Target, a bacterial enamine/imine deaminase: MNPIFSDKAPKAVGPYCHAMESKGMLYLSGQLPIEPETMKIVSNDIELQTKQCLKNISSTLFEAGCSLNSVVKTTIFLRDMDNFVKINAIYDEFFGSHKPARSCIEVARLPMDAKIEIELIAEM

Starting nanobody: QLQLVESGGGLVQAGGSMRLSCAASGSVSFVWGGWHRQAPGKQRELVAAIDDDTTYYDDSVKGRFTISRDNTKNTVYLQMNSLKVEDTAVYYCARRPNRGSAEFYWGQGTQVTVSS

Predicted starting complex, target first:
Amino acid sequence: MNPIFSDKAPKAVGPYCHAMESKGMLYLSGQLPIEPETMKIVSNDIELQTKQCLKNISSTLFEAGCSLNSVVKTTIFLRDMDNFVKINAIYDEFFGSHKPARSCIEVARLPMDAKIEIELIAEM
Amino acid sequence: QLQLVESGGGLVQAGGSMRLSCAASGSVSFVWGGWHRQAPGKQRELVAAIDDDTTYYDDSVKGRFTISRDNTKNTVYLQMNSLKVEDTAVYYCARRPNRGSAEFYWGQGTQVTVSS
Repeated sequence: MNPIFSDKAPKAVGPYCHAMESKGMLYLSGQLPIEPETMKIVSNDIELQTKQCLKNISSTLFEAGCSLNSVVKTTIFLRDMDNFVKINAIYDEFFGSHKPARSCIEVARLPMDAKIEIELIAEM
Repeated sequence: QLQLVESGGGLVQAGGSMRLSCAASGSVSFVWGGWHRQAPGKQRELVAAIDDDTTYYDDSVKGRFTISRDNTKNTVYLQMNSLKVEDTAVYYCARRPNRGSAEFYWGQGTQVTVSS
């Protein structure tokens, strides 16, 4: 097992790594819409938060020697399922023709009052 | 086994351009290619990467650097434009052969020096 830390994603400020590699699979920690330079939520806007989560994911994937086409499963945590259509459009543009398996659930709260968190599993 | 041959480094004036190349030996194909850099006293950092048609750029180089590849030559290129003094570093090519392996193969590094 090989823990991975990215200098281009929000610093891991707790007992976790950005990603863990095990047996050819990469397990990413859930990504909050935190801007790495400020360590704060990028905006109150759900679309900007979604873009920031995906940017943080992209940085971590490429740091590990993967890419977007390596992703096999995503899980989306939303504060408000009424935002699904908006975030789905951004998600679809991000992955293009690649279609990972996906779950999307509504949650009561997320860290730092984020509106969205995304985790994923990739194949190395 | 695997050998990466880096070329293209050197001295350049700020505002100038430079192209780095990373050719891989033999018939070995790679799915992932990238460039890291290490400035004096700093940690090595990923600058740009390419996997198929998907690319990544660090914010500090986005819009100025372009990564590309030529599969017929098994080569990855980094075109660096509008160079700044802070781009001065040793640049290392990194390649990953096939999916399912976490192993990176590294070039020996090439010095890029940007003078004001």

The site centers on the target's helical residues F62, E63 and A64 and the following stretch from G65 to L68. Numbering is sequential along each chain rather than by an antibody scheme. Binder L46, A49, T54 and Y56 gather around target F62, while binder W32, D51 and R96 hydrogen-bond to target C66, S67 and G65, respectively. CDR3 also reaches target E21 and M124. Salt bridges join binder E45 and D58 to target K8, and binder D59 to target K55. All structures and effects on binding come from a prediction model's assessment of the interface, not from measurement.

Trial 1 makes the change R96→Y in CDR3, and predicted affinity is far lower. The arginine hydrogen-bonds to the backbone of target G65 and lies against target M124. The tyrosine variant cannot be placed reliably on the target, which suggests that a rigid ring cannot reproduce the reach and hydrogen bonding of arginine. The starting design remains the current lead.

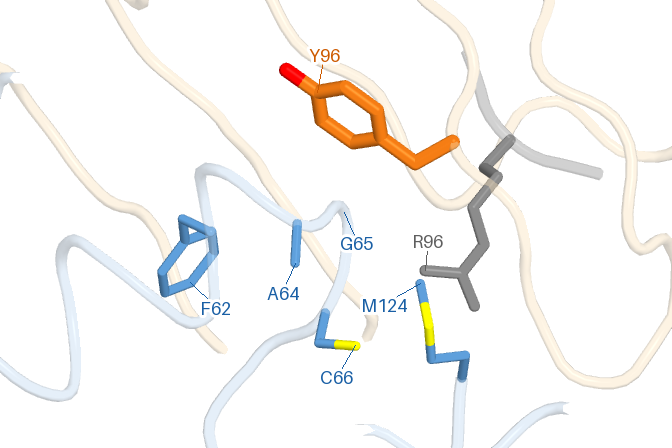
R96→Y overlaid on the earlier pose near target F62, G65 and M124, with the old side chain gray, the new one orange and target residues blue. These views use one predicted model apiece and draw its polar contacts as dashes; a bond that most other predictions lack is treated as absent in the text.

In trial 2, T54→Q in CDR2 gives a better predicted binder. Threonine rests against target F62, S67 and L68 without hydrogen bonds. Glutamine gives up the F62 contact but hydrogen-bonds to target S67 and N69 and to the backbone of L68 and N69. Its longer side chain probably reaches polar groups that threonine cannot. The change is carried forward.

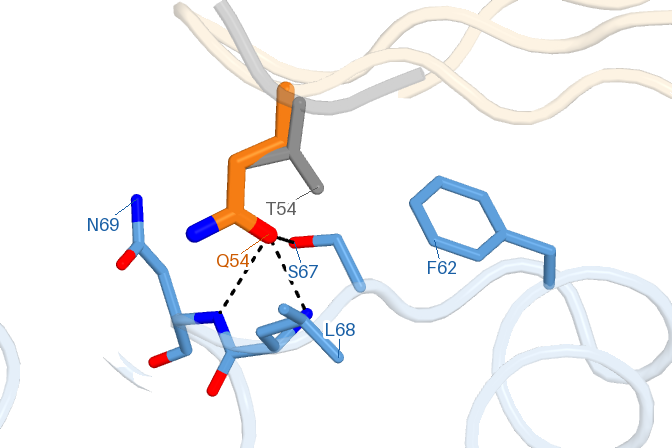
T54→Q beside target F62, S67, L68 and N69.

With N98→R in trial 3, predicted affinity is essentially unchanged. Neither side chain makes a lasting target contact from this CDR3 position, so the added charge appears to have no partner. The current lead keeps N98.

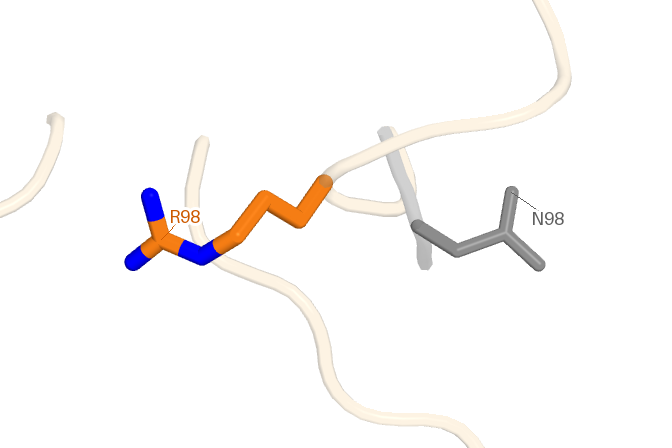
N98→R, with no target residue close enough to draw.

Trial 4, Q54→E + Y56→M, is inferior by the score. Binder E54 only touches target S67, without the hydrogen bonds of glutamine. In the same CDR, tyrosine lies against target S59 and F62, whereas methionine meets target K8 and F62. Binder W32 also loses its hydrogen bond to the target C66 backbone. The lost bonds may account for the decline, but neither change can be blamed alone, and the pair is dropped.

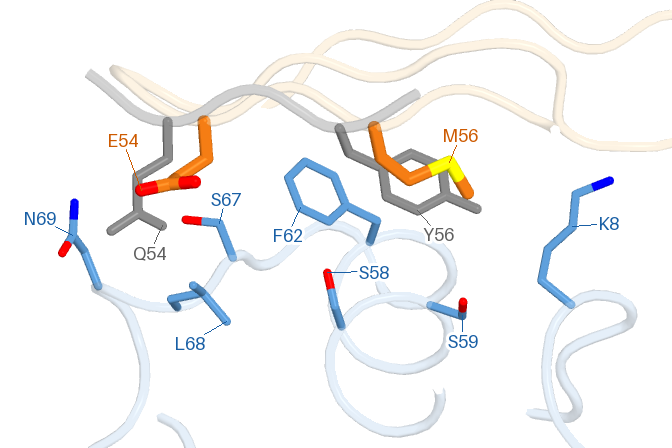
Q54→E + Y56→M among target K8, S59, F62, S67 and N69.

Y56→R, in trial 5, is predicted to destabilize the complex severely. The tyrosine contacts with target S59 and F62 give way to no dependable binding arrangement. A flexible cation is probably a poor partner for the F62 ring, especially with target K8 nearby.

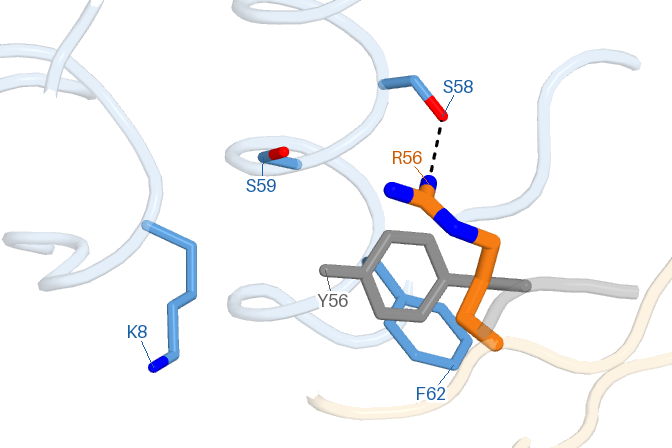
Y56→R near target K8, S58, S59 and F62.

Trial 6 combines Q54→T + Y56→Q and is expected to be a much weaker binder. It removes both the amide that bonds to target S67 through N69 and the ring beside target F62, and the modelled complex is uncertain. Because the starting design accommodates T54, loss of the tyrosine is the likelier main cause.

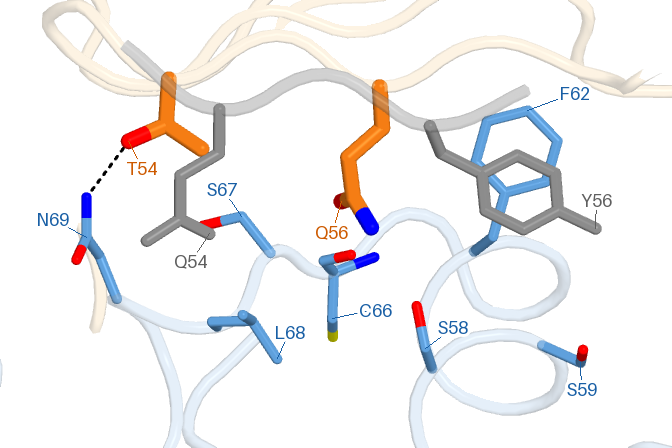
Q54→T + Y56→Q with target S59, F62, S67, L68 and N69.

For W32→D + Q54→F in trial 7, predicted affinity is far lower. In the current lead, W32 of CDR1 covers target G65 and C66 and bonds to the C66 backbone, while binder Q54 supplies hydrogen bonds farther along that stretch. The variant has no well-defined placement. Aspartate lacks the broad surface of tryptophan and phenylalanine lacks a polar tip, so either could be responsible.

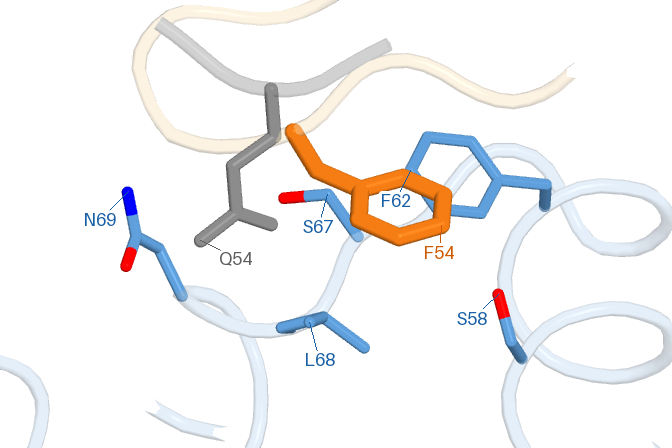
Q54→F overlaid on the earlier pose near target F62, S67, L68 and N69.

Trial 8 introduces D51→H in CDR2 and is superior by the score. Aspartate touches and hydrogen-bonds to target S67. Histidine preserves both interactions and also lies against target C66, so its compact ring plausibly adds surface without costing the polar contact. This variant becomes the current lead, carrying H51 and Q54.

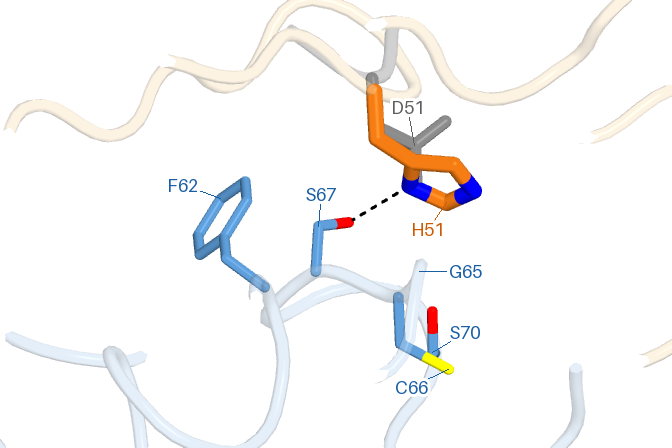
D51→H beside target G65, C66, S67 and S70.

In trial 9, D52→L + Y56→R yields a far poorer predicted binder. Binder D52 in CDR2 only grazes target S67 and N69, whereas Y56 sits against target S59 and F62. No reliable complex emerges. Y56→R did the same alone and is probably sufficient here, leaving the effect of leucine unknown.

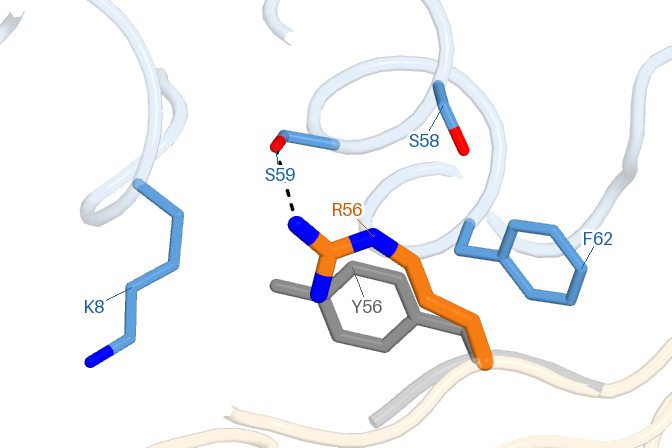
Y56→R with target K8, S58, S59 and F62.

Trial 10, Q54→E + R99→G, is predicted to stabilize the complex. Here glutamate keeps the hydrogen bonds that glutamine makes to target S67, L68 and N69, so their loss in trial 4 is not inevitable for this side chain. In CDR3, R99 only brushes target M124, and glycine makes no persistent contact. Binder Y56 gains a contact with target K8. These small differences do not clearly explain the gain or assign it to either change. Both enter the current lead.

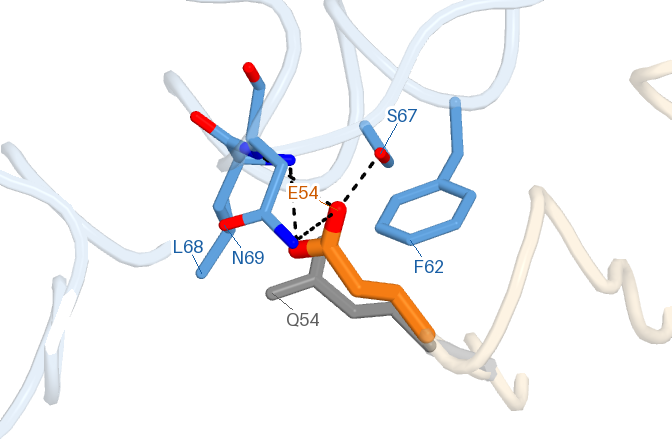
Q54→E next to target F62, S67, L68 and N69.

After E54→Y in trial 11, the nanobody is expected to be a weaker binder. Tyrosine still lies along target S67, L68 and N69 but makes none of the hydrogen bonds of glutamate. Binder W32 and D52 gain bonds to the target C66 backbone and N69, respectively, and binder A49 meets target F62, apparently without making up the loss. E54 is retained.

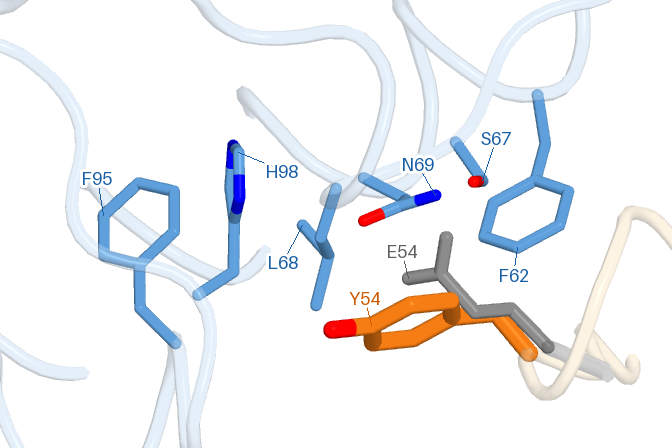
E54→Y with target F62, S67, L68, N69, F95 and H98.

Trial 12 tests R96→L, which is far inferior by the score. Arginine contacts target G65 and M124 and bonds to the G65 backbone, whereas the leucine variant has no trustworthy placement. Together with the tyrosine result, this suggests that hydrophobic bulk cannot replace a long, charged hydrogen-bond donor here.

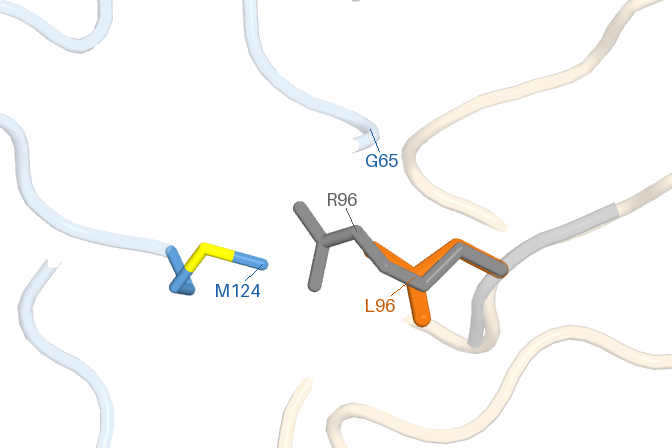
R96→L overlaid on the earlier pose beside target G65 and M124.

With Y56→K in trial 13, predicted affinity is much lower. The tyrosine now spans target K8, S59 and F62, and with lysine the binding geometry is unresolved. As with arginine, the likely causes are loss of the ring and a positive charge close to target K8.

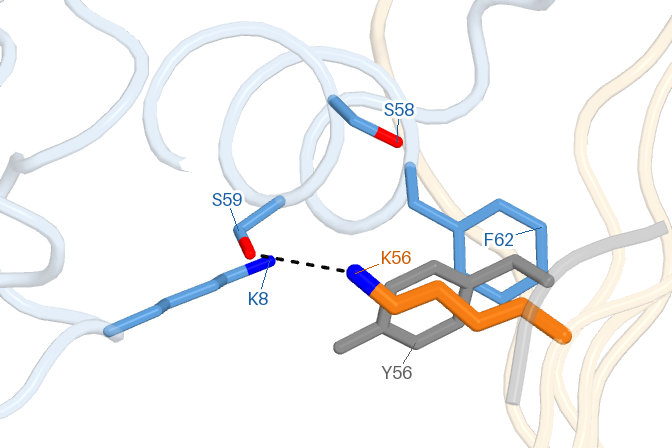
Y56→K near target K8, S58, S59 and F62.

Trial 14 pairs H51→W + Y56→T and is predicted to destabilize the complex greatly. It replaces the histidine on target C66 and S67 and the tyrosine on target F62, and no new contacts can be assigned with confidence. Threonine may be too short to cover F62, or tryptophan too large for its position; the trial does not separate them.

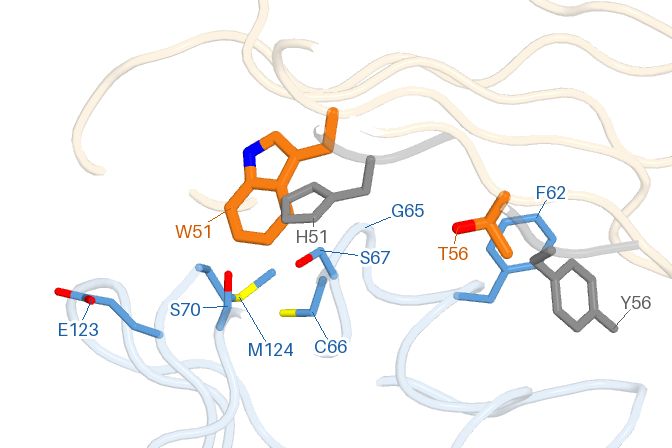
H51→W + Y56→T with target F62, C66, S67, S70 and M124.

In trial 15, H51→Y + T55→L makes a poorer predicted binder. Tyrosine keeps contact with target C66 and S67 and extends to G65, but its hydrogen bond goes to target S70 instead of S67. Binder position 55 in CDR2 only skims target F62 with either side chain. The displaced bond is a plausible cause, although the leucine may contribute, and neither change is kept.

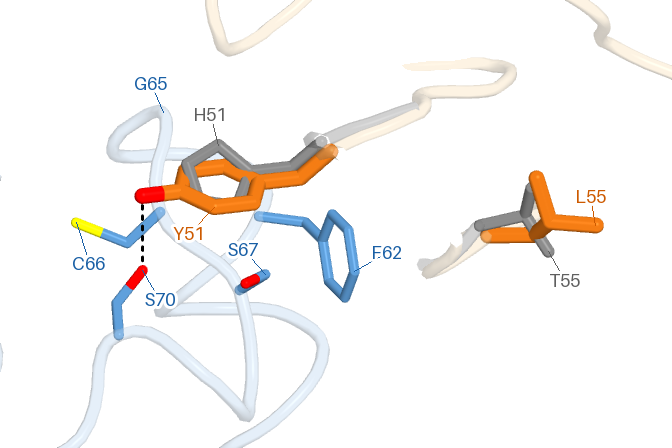
H51→Y + T55→L among target F62, G65, C66, S67 and S70.

Trial 16, W32→L + G100→D, is expected to be a far weaker binder. In the current lead, W32 covers target G65 and C66 and bonds to the target F62 backbone, while G100 in CDR3 is in marginal contact with target G24 and M124. The variant finds no convincing placement. Loss of the tryptophan would fit trial 7, but aspartate could also disturb the CDR3 loop.

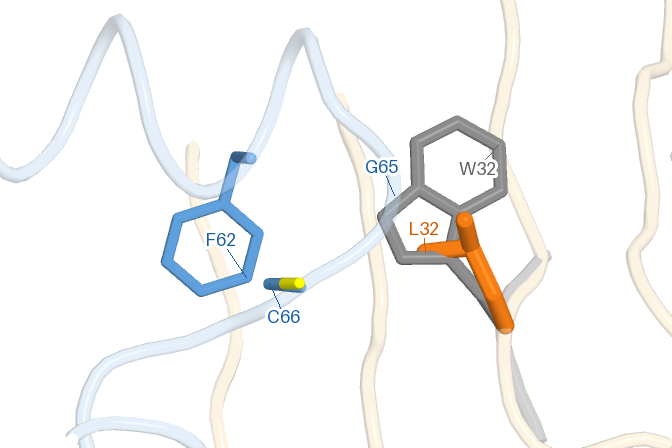
W32→L overlaid on the earlier pose near target F62, G65 and C66.

The best design is that of trial 10, which differs from the start by D51→H + T54→E + R99→G. It is a far better predicted binder than the start, and its interface is modelled with moderate confidence.

Final nanobody: QLQLVESGGGLVQAGGSMRLSCAASGSVSFVWGGWHRQAPGKQRELVAAIHDDETYYDDSVKGRFTISRDNTKNTVYLQMNSLKVEDTAVYYCARRPNGGSAEFYWGQGTQVTVSS

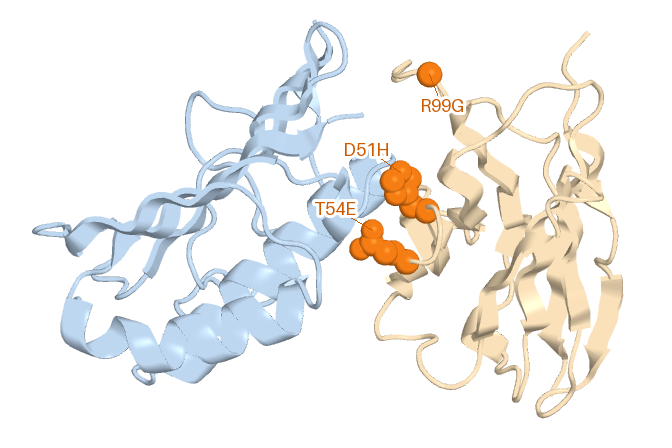
The whole final complex, with the target pale blue, the binder pale orange and side chains that differ from the start as orange spheres.

Against this target, the predictions favor a binder that covers F62 and hydrogen-bonds along G65 through N69. On the binder, that means tyrosine at 56 against target F62, arginine at 96 reaching the target G65 backbone, and probably tryptophan at 32, which is replaced only in paired changes. Position 54 does best with a long polar side chain, glutamate or glutamine, and position 51 with a histidine that touches target C66 while bonding to S67. Binder E45, D58 and D59 pair with target K8 and K55, and binder L46, A102 and F104 add nonpolar contact, though none of these is varied. The predictions disfavor positive charge at 56, tyrosine or leucine at 96, and an aromatic ring at 54. Less directly, they also argue against other nonaromatic residues at 56 and rings larger than histidine at 51.